A nanobody against an AB hydrolase-1 domain protein

The site poses a mixed chemical problem: greasy helical side chains lie beside acidic ones, and a neighbouring strand and loop offer backbone groups for hydrogen bonding. A binder has to cover the nonpolar surface without leaving the polar groups unpartnered. The target is an AB hydrolase-1 domain-containing protein from the Terrabacteria group, possibly a single domain of it, and the binder is a nanobody. Every structure and every verdict on binding here comes from computation, not experiment.

Target sequence: MRTVISKDGTPIAFDQSGQGPALILVAGALCSRLSWSGPELAKLLAPYFTVYNYDRRGRGDSGDTRPYAVMREIEDIEVLIDEAGGSAYLYGHSSGLLLLLKQP

Starting nanobody: QVQLQESGGGLVQAGGSLRLSCAASGSGVRIYITGWYRQAPGKEREQVAGISSDGGTSYADSVKGRFTISRDNDTVYLQMNSLKPEDTAVYYCAALALSLDGPLLLRRYWGQGTQVTVSS

Backbone model:
Amino acid sequence: MRTVISKDGTPIAFDQSGQGPALILVAGALCSRLSWSGPELAKLLAPYFTVYNYDRRGRGDSGDTRPYAVMREIEDIEVLIDEAGGSAYLYGHSSGLLLLLKQP
Amino acid sequence: QVQLQESGGGLVQAGGSLRLSCAASGSGVRIYITGWYRQAPGKEREQVAGISSDGGTSYADSVKGRFTISRDNDTVYLQMNSLKPEDTAVYYCAALALSLDGPLLLRRYWGQGTQVTVSS
């Protein structure tokens, strides 16, 4: 487990495994990085991707900074892609991906 | 793809002001955060300021109270007041954007940079 600090000072916990292009797993509602199929998916994808499986803010081993906002969570992912070298593919539960696709 | 065009750099005396501009454009992408980074010779590139698509702003401690980031449509501005010699650097516009054509790819895109030189 490693930790990065988001723009607002919130610590974001993640696991990193595999080699290849970066891929970030985005958990769904009420899930930590360990409480859904993320670890199994990371294991399956590790031969092909460098997989980042993180705890969204307020979950698992990540910090919790209020008020919540979609942009605060996008900033969390921003610091993960910096850790990953500037870009990452995204994959995850449909409710997790709504974070990124929600209209302003 | 995202294209970023910076302008407004130059030479200015300490205590002076400059306004940097970044025109951002792209097709098939969603831009979340546009901002400015800077890199002085022999130093790592550091974040200076950012503005999110919902209007939220962030600033490095070294520029708070002196620099102001703003946006008008597709153009992001950095108003730099009370400039100091230590602000001398190449300033890069940067955008965090999600590609929507094919697999979802989130990437920070960079402009070419504009030199800011602050003389004493």

Residues are numbered sequentially along each chain, without an antibody scheme. In the starting model, CDR3 runs alongside the target's strand, bonding to its backbone from Gly86 to Leu90. CDR1 reaches the helix end around the target's Leu100, and CDR2 rests against its Met71. All mutations are in the nanobody, each made on the current lead, the best design so far.

Round 1 tries p.Ile33Val in CDR1, and the predicted effect is neutral. Isoleucine lies against the target's Met71, while the shorter valine only grazes Met71 and Glu78. That nonpolar contact seems to contribute little, and the starting design stays the lead.

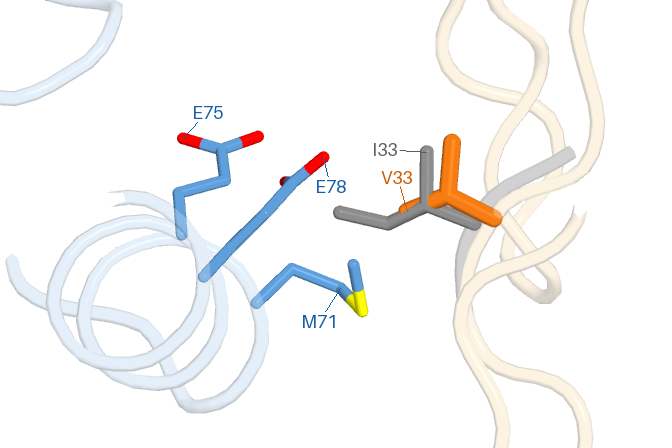
p.Ile33Val near the target's Met71, Glu75 and Glu78, with the old side chain gray, the new one orange and target residues blue. Here and below, any dashes link polar atoms that lie close in one sampled model; a bond that most other predictions lack is treated as absent in the text.

In round 2, p.Arg107Leu in CDR3 has a strongly negative predicted effect. The arginine rests on the target's Ser87, within the stretch that follows the strand. The leucine variant cannot be placed reliably, and that modest original contact does not explain so large a loss.

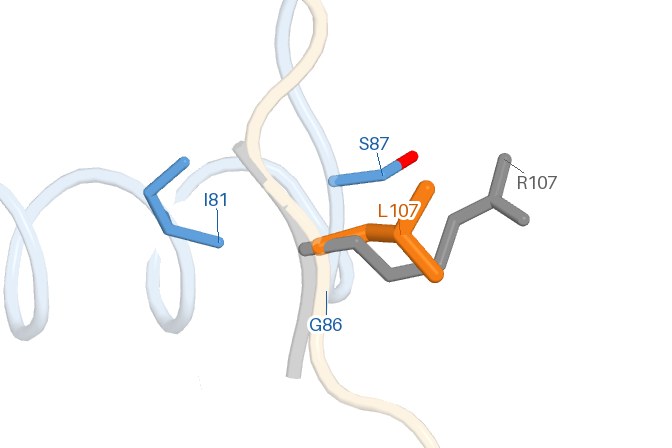
p.Arg107Leu with the target's Ile81, Gly86 and Ser87.

For p.Arg30Phe in CDR1, round 3, the predicted effect is negative. Arginine hydrogen-bonds to the backbone of the target's Leu100, Leu101 and Lys102, where a helix ends. A phenyl ring cannot donate such bonds, a plausible cause, though the variant's pose is too uncertain to inspect.

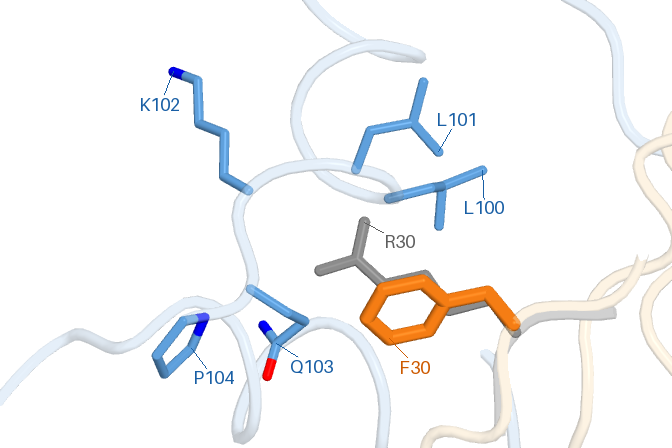
p.Arg30Phe beside target residues Leu100 through Pro104.

Round 4 brings p.Leu104Ile in CDR3, with a large negative predicted effect. Leu104 pairs backbone to backbone with the target's Leu90, which isoleucine could in principle do too. Branching closer to the main chain may disturb the fit, but no dependable pose emerges to check this.

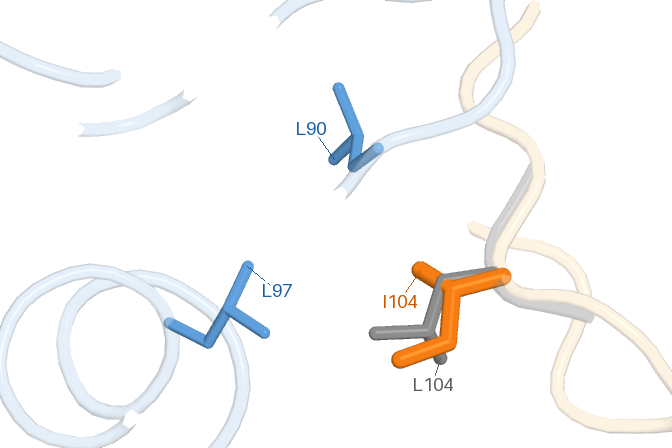
p.Leu104Ile with the target's Leu90 and Leu97.

With p.Ser53Tyr in CDR2, round 5, the predicted effect is positive. Serine hardly reaches the target's Met71, whereas tyrosine lies against both Met71 and Pro104. Methionine and proline are good partners for an aromatic ring, and the added coverage probably accounts for the gain. This becomes the current lead.

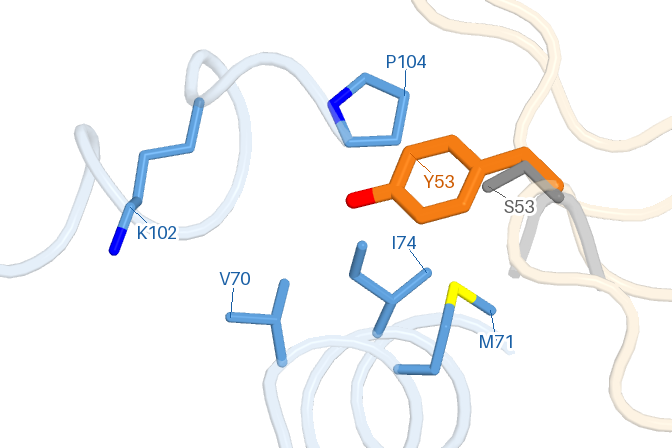
p.Ser53Tyr among the target's Val70, Met71, Ile74, Lys102 and Pro104.

Round 6, p.Leu105Met in CDR3, leaves predicted binding about where it was. Leucine covers the target's Ala88 and Tyr89, and methionine keeps only Tyr89. A nonpolar chain against that ring appears sufficient, and the lead retains leucine.

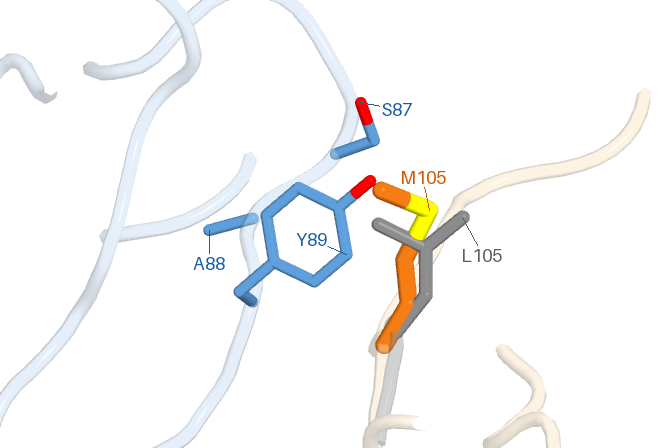
p.Leu105Met with the target's Ser87, Ala88 and Tyr89.

The predicted effect of p.Arg108Asn in CDR3, round 7, is sharply negative. Arginine forms salt bridges with the target's Glu78 and Asp82 while its backbone bonds to Gly86, tying the acidic helix face to the strand pairing. Asparagine is short and uncharged, so losing the bridges is the likely cause, although the variant has no trustworthy pose.

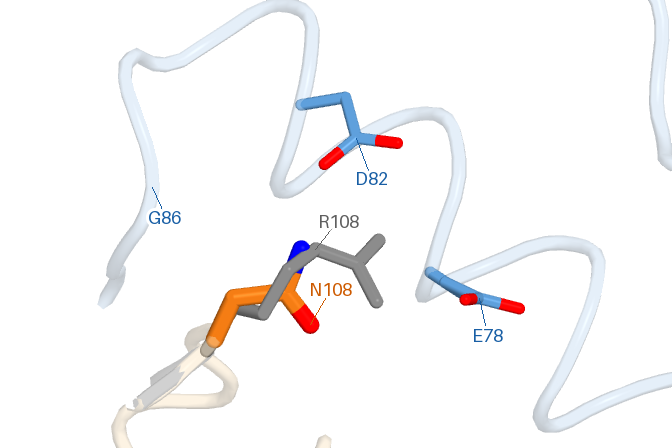
p.Arg108Asn, laid onto the earlier design's pose, with the target's Glu78, Asp82 and Gly86.

Round 8 tests p.Leu106Ile in CDR3, and the predicted effect is negligible. Both residues nestle against the target's Ile77, Ile81 and Leu90 and keep the backbone bond to Ala88. This hydrophobic patch seems to accept either shape, and the lead is unchanged.

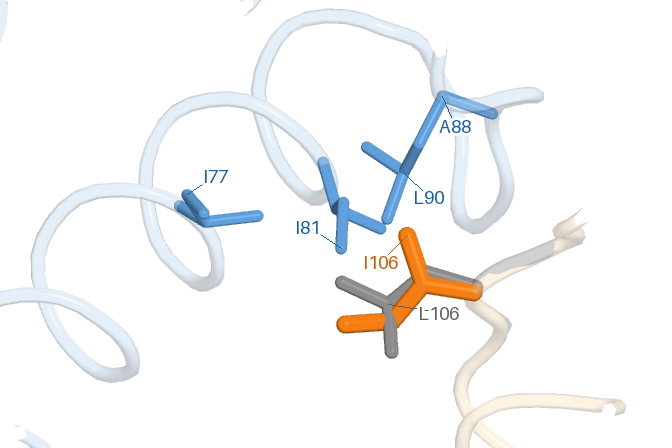
p.Leu106Ile with the target's Ile77, Ile81, Ala88 and Leu90.

In round 9, p.Leu96Arg in CDR3 carries a heavily negative predicted effect. Leucine sits against the target's Glu78, so a positive charge might look attractive, yet the variant yields no credible placement. Arginine may crowd Arg108, which already engages that glutamate, but this is conjecture.

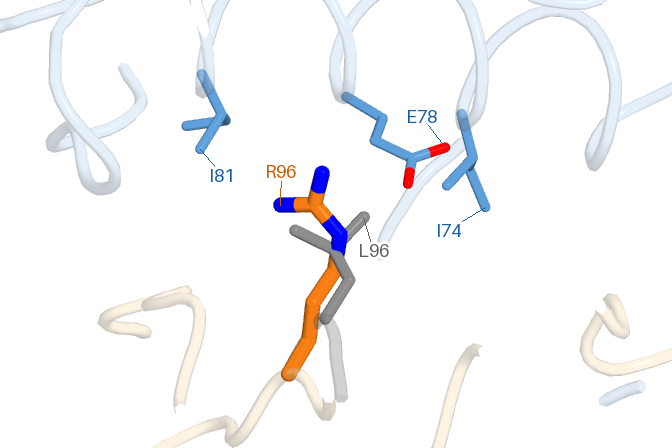
p.Leu96Arg, laid onto the earlier design's pose, with the target's Ile74, Glu78 and Ile81.

Round 10 makes p.Asp54Leu in CDR2, and the predicted effect is strongly negative. Aspartate touches the target's Met71, while leucine contacts Pro104 instead. That exchange hardly explains the size of the drop. Aspartate often stabilizes tight turns, so the cost may lie in the loop's own shape.

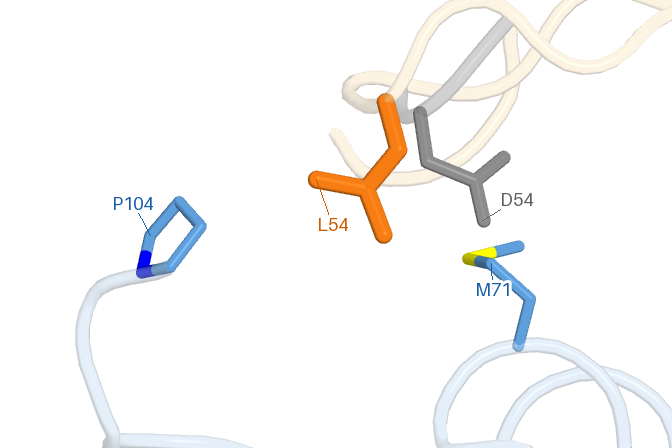
p.Asp54Leu with the target's Met71 and Pro104.

For round 11, p.Ser58Arg in CDR2, the predicted effect is positive. Serine just brushes the target's Lys7. Arginine lies along that lysine and reaches Glu75 and Glu78 to form salt bridges, and the nanobody's framework Gln47 gains a hydrogen bond to Lys7. These gains apparently outweigh having like charges close together, and Arg58 joins Tyr53 in the current lead.

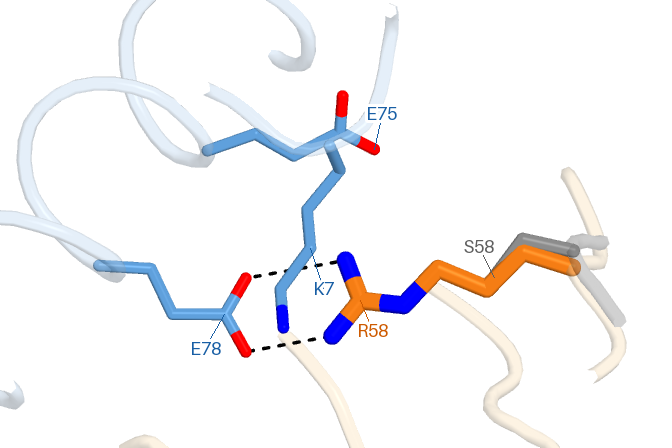
p.Ser58Arg with the target's Lys7, Glu75 and Glu78.

Round 12 introduces p.Ile33Lys in CDR1, to a positive predicted effect. Isoleucine's contact with the target's Met71 gives way to a lysine that lies against Glu78 and forms a salt bridge with it. The nanobody's Tyr53 also picks up a hydrogen bond to the target's Lys102 backbone. This fits the valine result: the nonpolar contact seems dispensable, and a charge pair a better use of the position. Lys33 is carried forward.

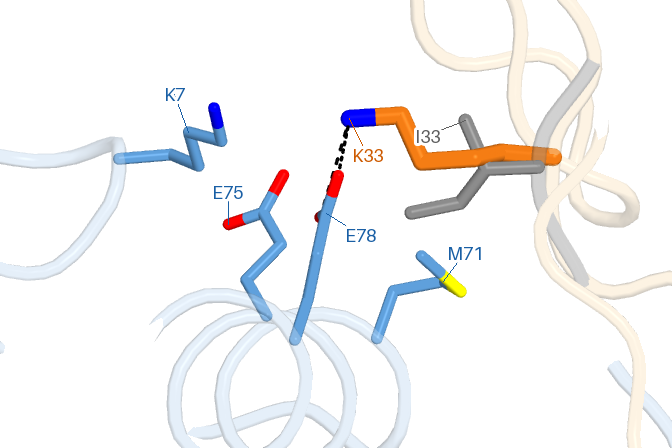
p.Ile33Lys with the target's Lys7, Met71, Glu75 and Glu78.

With p.Tyr32Ser in CDR1, round 13, the predicted effect is negative and large. Tyrosine covers the target's Ile74 and hydrogen-bonds to its Leu100 backbone, and serine scarcely reaches either. The nanobody's Lys33 shifts its packing from Glu78 to Met71 and Ile74, while its Arg30 and Gln47 lose their bonds to Leu100 and Lys7, respectively. The ring appears to organize its neighbours as well as fill space.

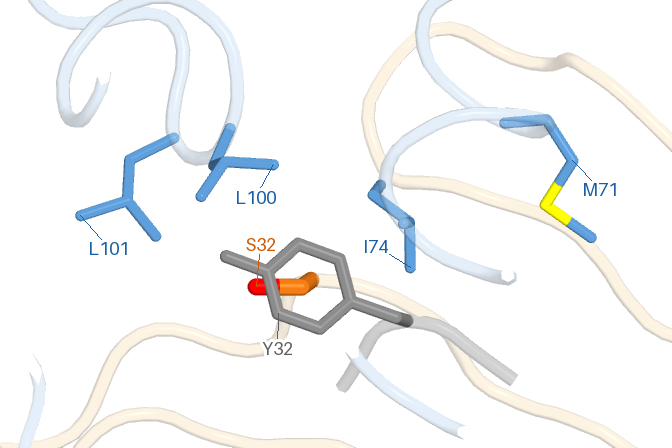
p.Tyr32Ser with the target's Met71, Ile74, Leu100 and Leu101.

Round 14 is p.Arg30Trp, whose predicted effect is negative. Tryptophan leans on the target's Gln103 but makes none of arginine's bonds to the backbone from Leu100 to Lys102. The nanobody's Tyr53 also loses its bond to Lys102, and its Asp54 leaves Met71. As with phenylalanine, aromatic bulk seems a poor substitute for hydrogen-bond donors.

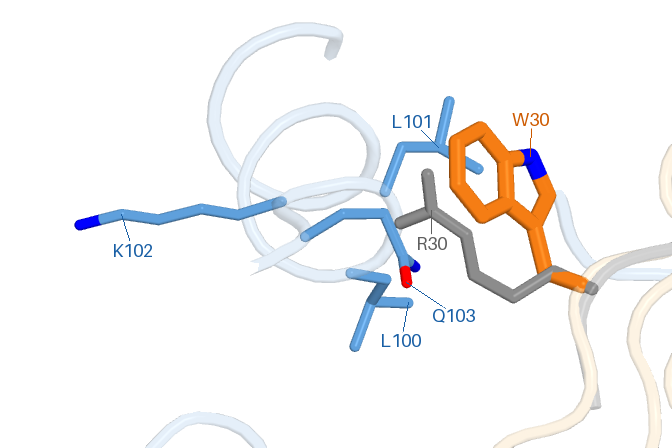
p.Arg30Trp beside target residues Leu100 through Gln103.

The predicted effect of p.Arg30Gly, round 15, is negative. Glycine gives up arginine's bonds and only skims the target's Pro104, and the nanobody's Tyr53 and Asp54 lose the same contacts as with tryptophan. Since both large rings and the absence of a side chain fare worse, the missing hydrogen bonds are a likelier explanation than crowding.

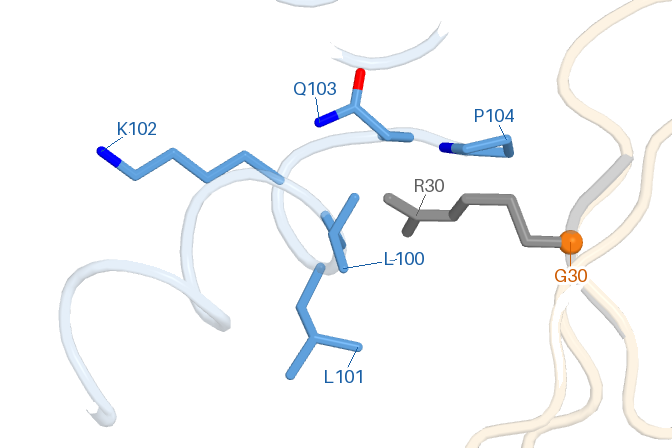
p.Arg30Gly beside target residues Leu100 through Pro104.

In round 16, p.Leu106Thr has a strongly negative predicted effect. Threonine keeps the backbone bond to the target's Ala88 and still touches Ile81 and Leu90, but no longer reaches Ile77. Farther off, the nanobody's Arg30 and Tyr32 lose their bonds to Leu100. Isoleucine is also beta-branched and is tolerated, so threonine's smaller size and polar hydroxyl are the probable trouble.

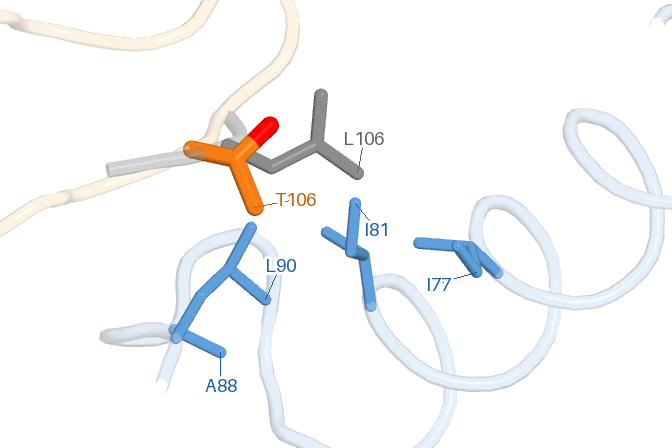
p.Leu106Thr with the target's Ile77, Ile81, Ala88 and Leu90.

Round 17 tries p.Tyr32Leu, and the predicted effect is negative. Leucine contacts the target's Ile74 and Leu100 but cannot make tyrosine's hydrogen bond. The nanobody's Arg30 lets go of Leu101 and its Lys33 again shifts, though its Tyr37 gains a bond to Glu78. The loss is smaller than with serine, suggesting that nonpolar bulk does part of tyrosine's job and the hydroxyl adds to it.

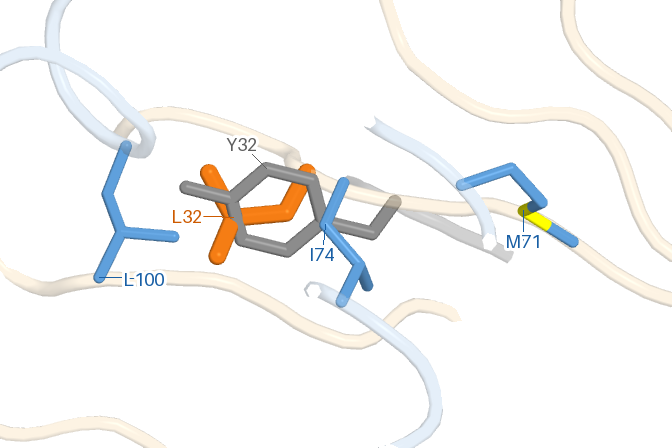
p.Tyr32Leu with the target's Met71, Ile74 and Leu100.

The best design overall is the lead from round 12, p.Ile33Lys + p.Ser53Tyr + p.Ser58Arg. Its predicted binding is far better than the starting design's, and its interface is modelled with confidence. In that model Arg58 keeps its bridge to the target's Glu75 and lies near Arg72, while Lys33 and Arg108 engage Glu78.

Final nanobody: QVQLQESGGGLVQAGGSLRLSCAASGSGVRIYKTGWYRQAPGKEREQVAGISYDGGTRYADSVKGRFTISRDNDTVYLQMNSLKPEDTAVYYCAALALSLDGPLLLRRYWGQGTQVTVSS

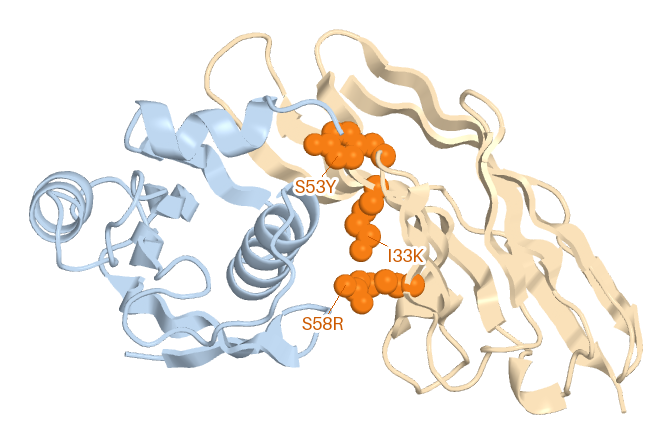
The whole final complex, with the target pale blue, the nanobody pale orange and side chains that differ from the start as orange spheres.

For this target, the predictions favor a CDR3 that pairs with the strand's backbone and sets leucine or isoleucine at 106 against the target's Ile77, Ile81 and Leu90. Leucine or methionine serves at 105, while Leu96, Leu104 and Arg107 are best kept. The target's acidic face, Glu75, Glu78 and Asp82, is best met by long cationic side chains at nanobody positions 33, 58 and 108. The backbone around its Leu100 calls for the hydrogen bonds of Arg30 and Tyr32, and its Met71 and Pro104 suit a tyrosine at 53, with Asp54 retained alongside. The predictions disfavor small polar residues at 32, 106 or 108, rings or glycine at 30, and arginine at 96, where being next to an acid is not enough to make a positive charge useful.